# Side-chain replacements in an antibody Fv against a DUF2914 protein

The starting design was an antibody Fv modelled against the strands and adjoining loops of a bacterial DUF2914 domain-containing protein. All structures and binding outcomes here were computed, not measured.

Target: MSCTRVGLADTEKNTLKLVHAVMCEEIENYLPVYPAVVFSIAQEKIICFTTFDPVPETMDIFHKWYKRDHLVSLAKLTLKPPKWSSFSSMQLRNLDKGPWRVDIENADGLILKTLRFSISD

Starting design: VH: QVQLVQSGAEVKKPGASVKVSCKGSGYTFTDFYMHWVRQAPGQRLEWIGEIDAYDGLYKYNQKFKGRVTLTVDISASTAYMELSSLRSEDTAVYYCAREADLWSLGIWGQGTLVTVSS VL: DVVMTQSPLSLPVTPGEPASISCRSSQSLADSNGSSYLNWYLQKPGQSPQLLIYGVSTRASGVPDRFSGSGSGTDFTLKISRVEAEDVGVYYCMQGFDYPPTFGQGTKVEIK

Computed backbone of the complex, before any changes:
Amino acid sequence: MSCTRVGLADTEKNTLKLVHAVMCEEIENYLPVYPAVVFSIAQEKIICFTTFDPVPETMDIFHKWYKRDHLVSLAKLTLKPPKWSSFSSMQLRNLDKGPWRVDIENADGLILKTLRFSISD
Amino acid sequence: QVQLVQSGAEVKKPGASVKVSCKGSGYTFTDFYMHWVRQAPGQRLEWIGEIDAYDGLYKYNQKFKGRVTLTVDISASTAYMELSSLRSEDTAVYYCAREADLWSLGIWGQGTLVTVSS
Amino acid sequence: DVVMTQSPLSLPVTPGEPASISCRSSQSLADSNGSSYLNWYLQKPGQSPQLLIYGVSTRASGVPDRFSGSGSGTDFTLKISRVEAEDVGVYYCMQGFDYPPTFGQGTKVEIK
Repeated sequence: MSCTRVGLADTEKNTLKLVHAVMCEEIENYLPVYPAVVFSIAQEKIICFTTFDPVPETMDIFHKWYKRDHLVSLAKLTLKPPKWSSFSSMQLRNLDKGPWRVDIENADGLILKTLRFSISD
Repeated sequence: QVQLVQSGAEVKKPGASVKVSCKGSGYTFTDFYMHWVRQAPGQRLEWIGEIDAYDGLYKYNQKFKGRVTLTVDISASTAYMELSSLRSEDTAVYYCAREADLWSLGIWGQGTLVTVSS
Repeated sequence: DVVMTQSPLSLPVTPGEPASISCRSSQSLADSNGSSYLNWYLQKPGQSPQLLIYGVSTRASGVPDRFSGSGSGTDFTLKISRVEAEDVGVYYCMQGFDYPPTFGQGTKVEIK
């Protein structure tokens, strides 16, 4: 009976969990700054920031950047225990206005969260 | 069937203009960038420009700036490339191509031969 | 402009044998996320180009698995594990990293 409780607790402690995900303009002191869902094309760069807590073992996740449902960039991000923040960014190009998303995926291709945003004048 | 069908071959004199059409079918025309690429006889492929079929925003290769105009007619699902002040070195096959993932060009038109001769 | 350099420019092959084509770029084709914008096309005689490989190593839909791509940074390779007669034509690498997108010179593959 006590063995059963220990086994269940250990299993739950080892589950990868996304606890924060945001699109932002800058990173300062390892934190996202100026989060938004609409960005100016003049911004030049936008950032996808994610925090996982817990991270059960060294493992990969992905930020997949899409414009109008077409993949335009893929970032592989290695996470390390016990908690890990990371980011990817896109340098904006002349034709990058319009609707975008970033899908945050685990190594098996499961979408953990989708961040939708747009780029305008 | 996703398909890009281009207008027919053209013979032009130096100094004239040509307008090549590219009609897309089998997909949502406004969801994709359309690119234009040319190939002179025996030469490598050369990118001319791109246009966003959604809003008509474009980017040209600086080599053609001032001579090329890219447009779309959304109601006709058709992209156009116009090249003015033609020279003999503009003799080439002109292709439209639809953008796919990672800036690839996944679907191509059959090509339009433009011949410029005096 | 990013210069794309292919070698060899001519590649006579025997059917059933492997083939390898090199492509070098004048600058890295990787964005800040590590995605590389290197694509491969085949233009068969009398036809439009067709996409074979995008993002260095991903086969386009319908492309046989005898085609594979590899590389990173500035050096990229297309391999055909067993050349077939329908594989003849001109192979182009293309970069989509920086404006204007540019193509290599082409590698003409032909049966000898």

The prefixes H: and L: mark the binder's heavy and light chains, and unprefixed residues belong to the target. Numbering is sequential along each chain rather than by antibody convention.

CDR-H3 lay against the target strand at L71 and V72, while CDR-L1 hydrogen-bonded along V72 to L74 and to S89. CDR-H1 and CDR-H2 met K67, R68, H70 and L95. Both CDR-H3 and CDR-L3 reached R93.

## Trial 1: H:L57M

With H:L57M, predicted affinity held. The CDR-H2 leucine had only grazed L95 and K97, and methionine merely brushed L95. Exchanging one loosely placed hydrophobic side chain for another apparently changed little, and the starting design was retained.

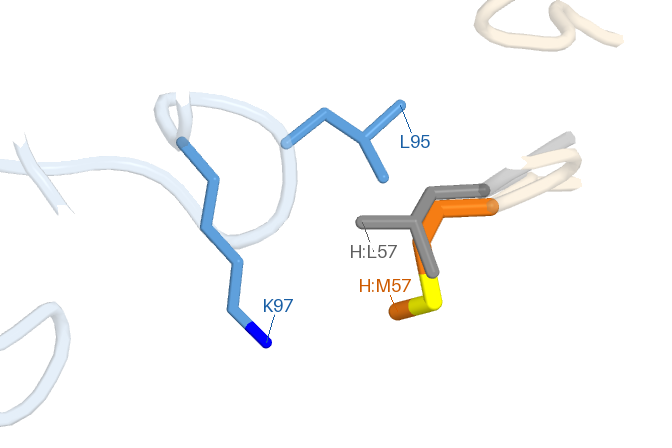
H:L57M beside target L95 and K97, with the old side chain gray, the new one orange and target residues blue. Dashes in these pictures mark polar contacts in a single prediction; a bond that most other predictions lack is treated as absent in the text.

## Trial 2: H:L57E

Variant H:L57E gave a large predicted affinity gain over the starting design. Where leucine had made glancing contact, glutamate formed a salt bridge with K97. A carboxylate probably suited this lysine's positive charge better than either leucine or methionine could. The replacement was carried forward.

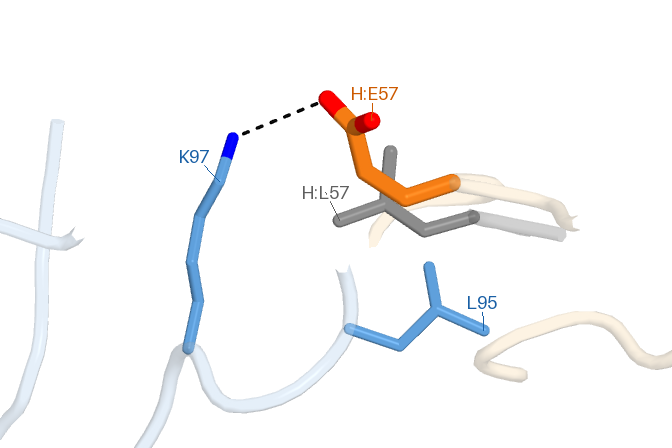
H:L57E beside target L95 and K97.

## Trial 3: H:L102V

H:L102V was predicted to strongly disfavor complex formation relative to the best design so far. In CDR-H3, leucine had rested against L71 and V72 and shared a backbone hydrogen bond with L71. The valine variant could not be placed reliably, so its contacts were unknown. A shorter, beta-branched side chain may have failed to reach that hydrophobic surface. Leucine stayed.

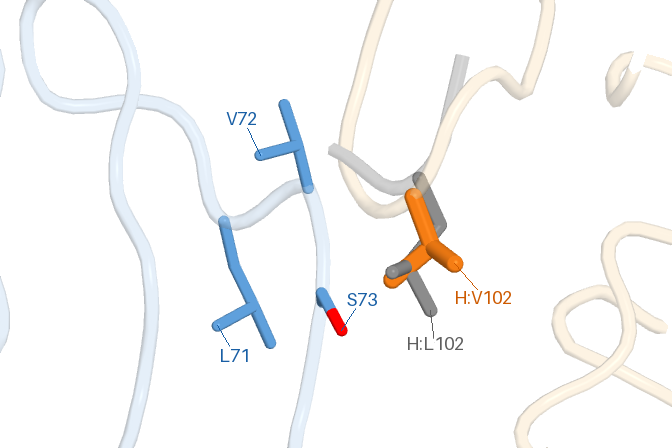
H:L102V with target L71, V72 and S73.

## Trial 4: L:S35V

The computed binding outcome for L:S35V, against the best design so far, was a gain. This CDR-L1 serine had hydrogen-bonded to the L74 backbone, whereas valine packed against S73 and L74. Covering the strand may have been worth more than a hydrogen bond that water could also supply. Valine was kept.

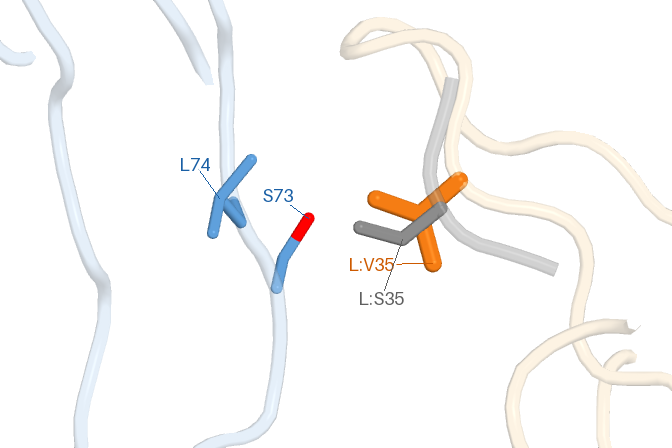
L:S35V beside target S73 and L74.

## Trial 5: H:W103D+L:D31N

This trial introduced H:W103D+L:D31N, and predicted affinity worsened sharply from the best design so far. In CDR-H3, tryptophan's packing against R93 gave way to an aspartate salt bridge. In CDR-L1, asparagine preserved the hydrogen bond to S73. These reasonable-looking contacts did not explain the loss. Removing the large ring or shifting either charge could have contributed, and both replacements were dropped.

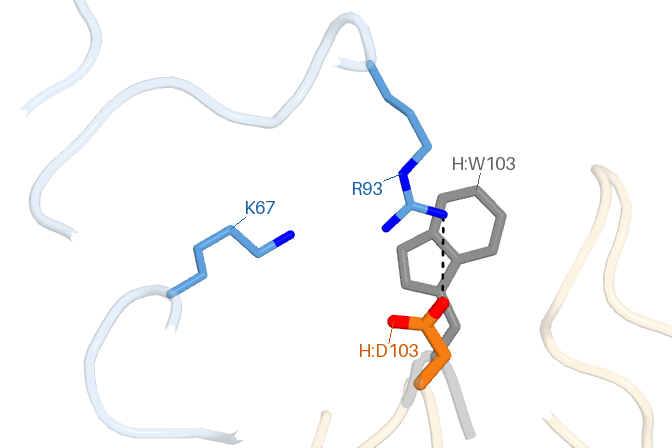
H:W103D with target K67 and R93.

## Trial 6: H:F32L+H:Y33T+H:Y54P

After H:F32L+H:Y33T+H:Y54P, the binder was predicted to hold the target more tightly than the best design so far. In CDR-H1, H:F32 had leaned on H70, while leucine only skimmed R68. H:Y33 had packed against K67 and L95 and hydrogen-bonded to the L95 backbone, and H:Y54 in CDR-H2 had rested on R68. Neither threonine nor proline kept a persistent contact, although H:D52 gained packing against L95.

The mostly lost contacts did not account for the improvement, and no single replacement could be credited. All three were carried forward.

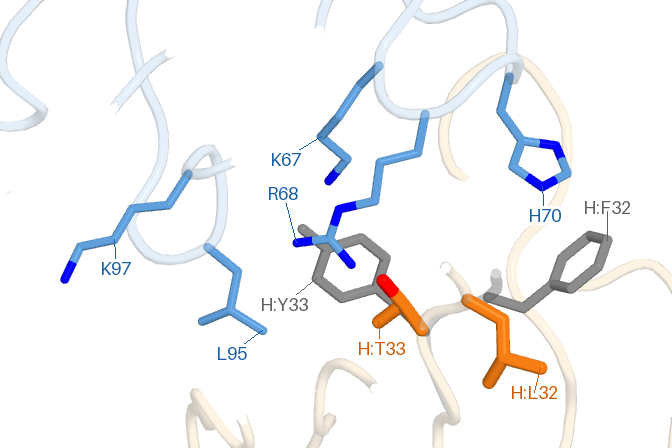
H:Y33T and H:F32L with target K67, R68, H70, L95 and K97.

## Trial 7: H:P54Y+H:W103R

As a result of H:P54Y+H:W103R, predicted affinity increased over the best design so far. Unlike proline, the restored tyrosine spread across R68, K97, G98 and P99. H:W103 had by then packed against V72, M90 and R93, whereas arginine touched only R93, bringing like charges together.

Elsewhere, the H:T30 backbone hydrogen-bonded to R68, H:L32 met H70 and H:D55 formed a salt bridge with K97, while H:E99 lost its bridge to K67. The tyrosine's broad packing may have outweighed some repulsion, but the replacements were not tested separately. Both were kept.

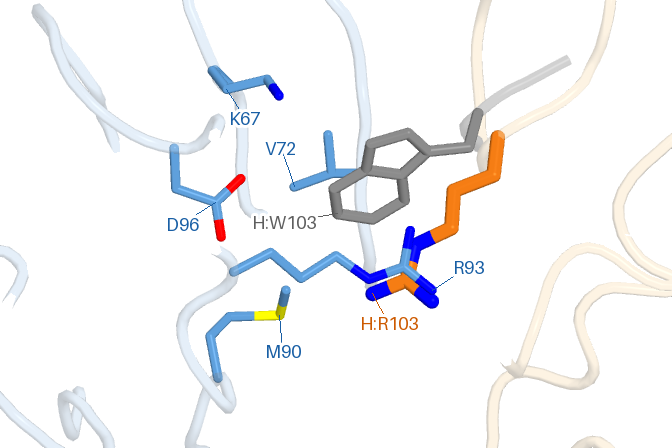
H:W103R with target K67, V72, M90, R93 and D96.

## Trial 8: H:D52E+L:Y37W

Variant H:D52E+L:Y37W showed a large predicted affinity loss against the best design so far. The longer CDR-H2 acid retained its R68 salt bridge and L95 packing and added a bridge to K67. In CDR-L1, tryptophan lay against V72 but lacked tyrosine's hydrogen bond to that backbone. Hydrogen bonds from H:T30 to R68 and from L:S32 to the S89 side chain disappeared, as did H:L32's contact with H70. Either larger side chain might have displaced the surrounding loops, and neither was kept.

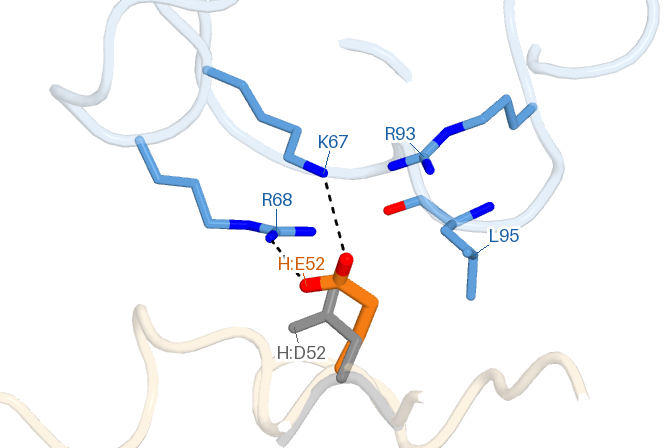
H:D52E with target K67, R68, R93 and L95.

## Trial 9: H:A100S+H:D101M+L:Y99D

In the model, H:A100S+H:D101M+L:Y99D disfavored complex formation compared with the best design so far. In CDR-H3, serine lost alanine's faint contact with H70 and L71. Methionine only grazed L71, where aspartate had packed and hydrogen-bonded to the backbone. In CDR-L3, tyrosine had both packed against and hydrogen-bonded to R93, but aspartate found no stable partner despite its complementary charge.

R93 also lost H:R103's packing and lay near the positive H:K59. Disruption at either L71 or R93 could have caused the decline, and the set was discarded.

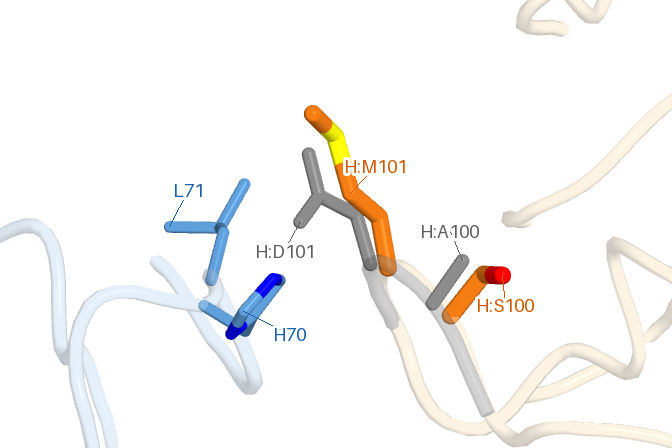
H:D101M and H:A100S beside target H70 and L71.

## Trial 10: H:L32Y+H:Y54E

Against the best design so far, the predicted binding outcome for H:L32Y+H:Y54E was a wash. H:Y32 rested on H70 as leucine had. H:E54 gave up the ring's wider footprint but kept packing against R68 and formed a salt bridge with it. Among the surrounding changes, H:D52 gained a bridge to K67 and H:D55 lost its bridge to K97. Gains and losses plausibly cancelled, and the pair was not adopted.

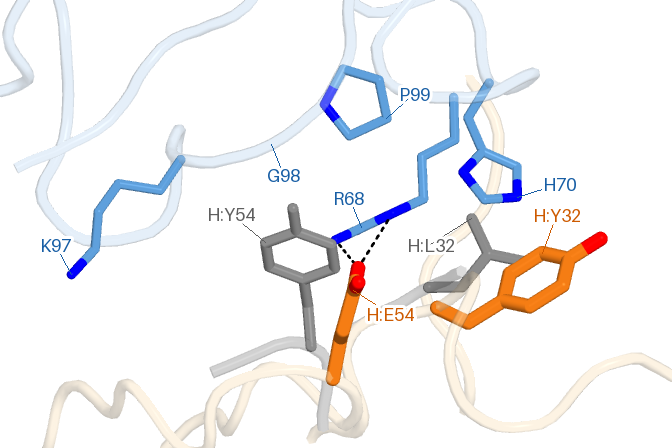
H:Y54E and H:L32Y with target R68, H70, K97, G98 and P99.

## Trial 11: H:E57F+L:G96F

Next came H:E57F+L:G96F, and modelled affinity worsened relative to the best design so far. H:F57 packed against N94 and L95 but could not reproduce glutamate's hydrogen bond to N94 or salt bridge with K97. In CDR-L3, L:F96 scarcely reached R93, and the backbone hydrogen bonds that L:G96 and L:F97 had made to it vanished. Lost polar pairing at either site could have been responsible. Neither replacement was kept.

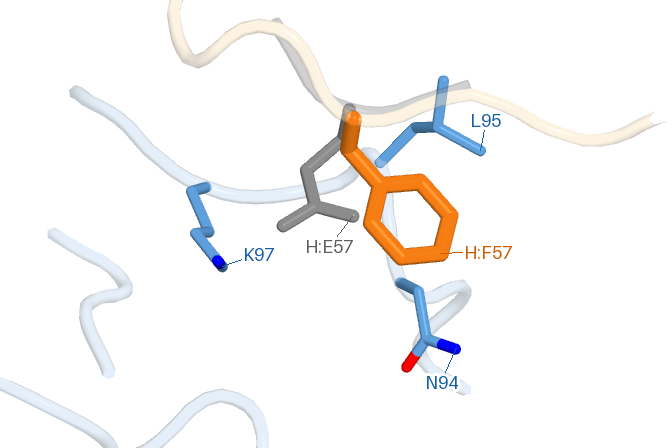
H:E57F beside target N94, L95 and K97.

## Trial 12: L:N33F

After L:N33F, the binder was expected to grip the target far more loosely than the best design so far. This CDR-L1 asparagine had touched A75 and hydrogen-bonded to S73 and the S89 backbone. Phenylalanine packed widely, against W65, S73, L74, A75, S88 and S89, but could make neither bond.

L:S32 also lost its bonds to S89 and L:V35 its packing against S73, although L:Y37 gained a bond to S73. Extra surface contact apparently could not repay a broken polar network, so asparagine stayed.

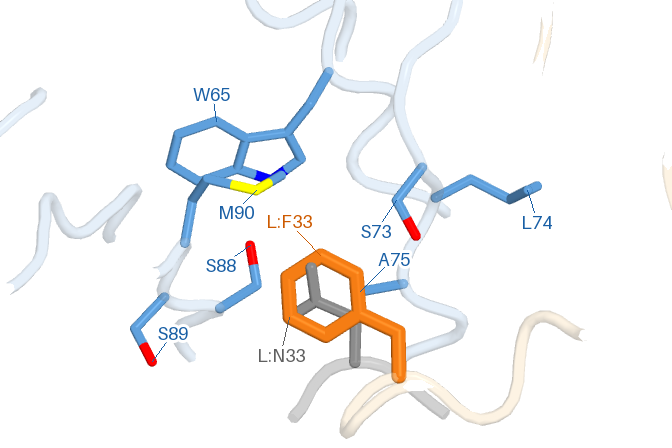
L:N33F with target W65, S73, L74, A75, S88 and S89.

## Trial 13: H:D55Y

With H:D55Y, predicted affinity held level with the best design so far. This CDR-H2 position exchanged its K97 salt bridge for packing against K97 and G98. Nearby, H:Y54 lost contact with R68 and K97, and H:D52 with L95. The new ring may have compensated for those losses, suggesting that this bridge was replaceable. Aspartate was retained.

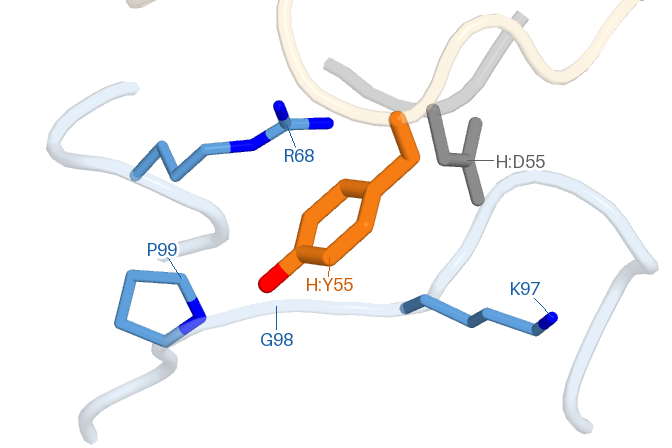
H:D55Y with target R68, K97, G98 and P99.

## Trial 14: H:E57Y+H:L102T

Variant H:E57Y+H:L102T brought a predicted affinity loss against the best design so far. Tyrosine hydrogen-bonded to N94 and packed against N94 and L95, but the K97 salt bridge was gone. Threonine preserved the backbone bond to L71 without leucine's packing against L71 and V72. Both losses echoed earlier results at these positions, though their shares could not be separated. The pair was dropped.

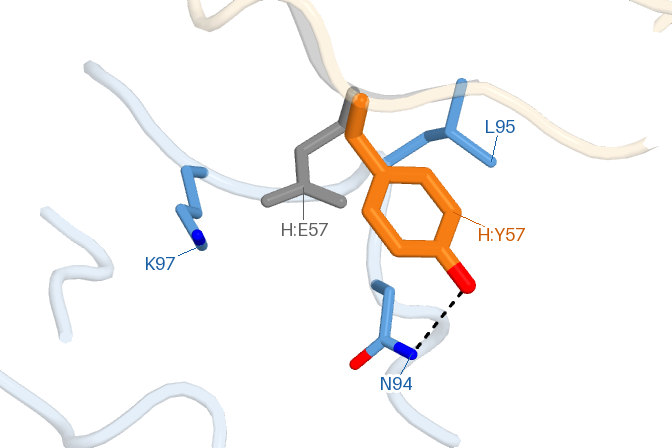
H:E57Y beside target N94, L95 and K97.

## Trial 15: H:D55Q+L:N33Q

H:D55Q+L:N33Q was computed to disfavor complex formation relative to the best design so far. H:Q55 touched K97 without a salt bridge. L:Q33 retained asparagine's contacts, adding a hydrogen bond to S88 and packing against L74, and L:Y37 gained a bond to S73. However, H:Y54 left K97 and L:S32 again lost its bonds to S89.

Since H:D55 had tolerated tyrosine, crowding by the longer CDR-L1 amide was a plausible but unproven cause. Neither replacement was kept.

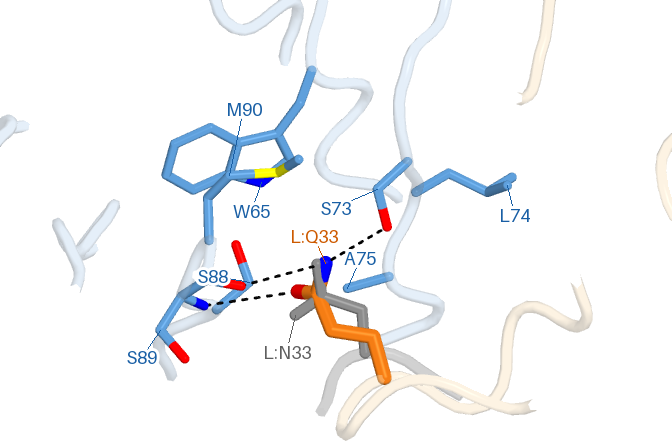
L:N33Q with target W65, S73, L74, A75, S88 and S89.

## Trial 16: H:L32Y

For H:L32Y alone, predicted binding came out about even with the best design so far. Leucine's contact with H70 gave way to packing and a hydrogen bond with D69. H:E57 gained packing against K97, while H:D31 came close to the similarly charged D69, perhaps offsetting any benefit. Leucine stayed.

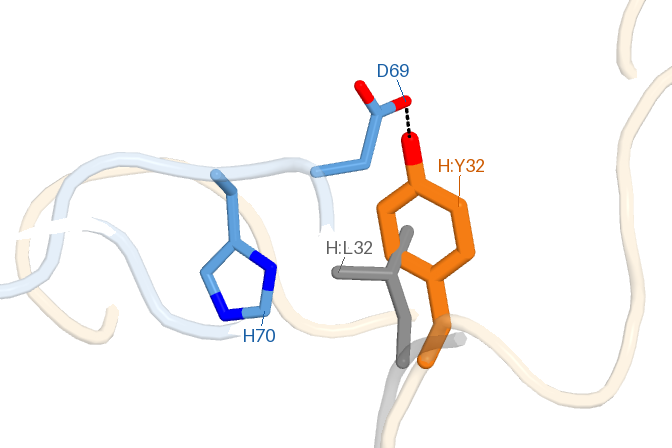
H:L32Y beside target D69 and H70.

## The overall best design

The best design came from trial 7 and carried H:F32L+H:Y33T+H:L57E+H:W103R+L:S35V, with H:Y54 back to its starting identity. Its predicted binding was far better than the start's, and its interface was modelled with confidence.

Final design: VH: QVQLVQSGAEVKKPGASVKVSCKGSGYTFTDLTMHWVRQAPGQRLEWIGEIDAYDGEYKYNQKFKGRVTLTVDISASTAYMELSSLRSEDTAVYYCAREADLRSLGIWGQGTLVTVSS VL: DVVMTQSPLSLPVTPGEPASISCRSSQSLADSNGVSYLNWYLQKPGQSPQLLIYGVSTRASGVPDRFSGSGSGTDFTLKISRVEAEDVGVYYCMQGFDYPPTFGQGTKVEIK

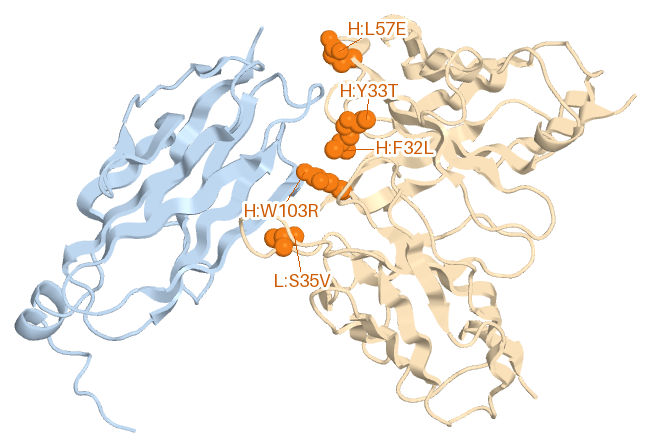
The whole final complex, with the target pale blue, the binder pale orange and side chains that differ from the start as orange spheres.

## What this target wants from a binder

The predictions favored an acidic CDR-H2 facing R68 and K97, most clearly glutamate at H:57. Along the strand from L71 to L74, they favored hydrophobic packing by leucine at H:102 and valine at L:35. Beside these, they preferred a compact asparagine at L:33, bonding to S73 and S89 while L:S32 kept its own hold on S89.

Combined replacements gave weaker support for keeping H:D52, H:D101, L:D31 and L:Y37, and for surrounding R93 with L:G96, L:Y99 and a large side chain at H:103. Positions H:32, H:54 and H:55 appeared more tolerant.

The predictions argued against shortening H:L102, enlarging L:N33 or removing the charge of H:E57. They also warned against judging a replacement by its own new contacts, because added packing or salt bridges repeatedly accompanied weaker predicted binding when existing hydrogen bonds were lost.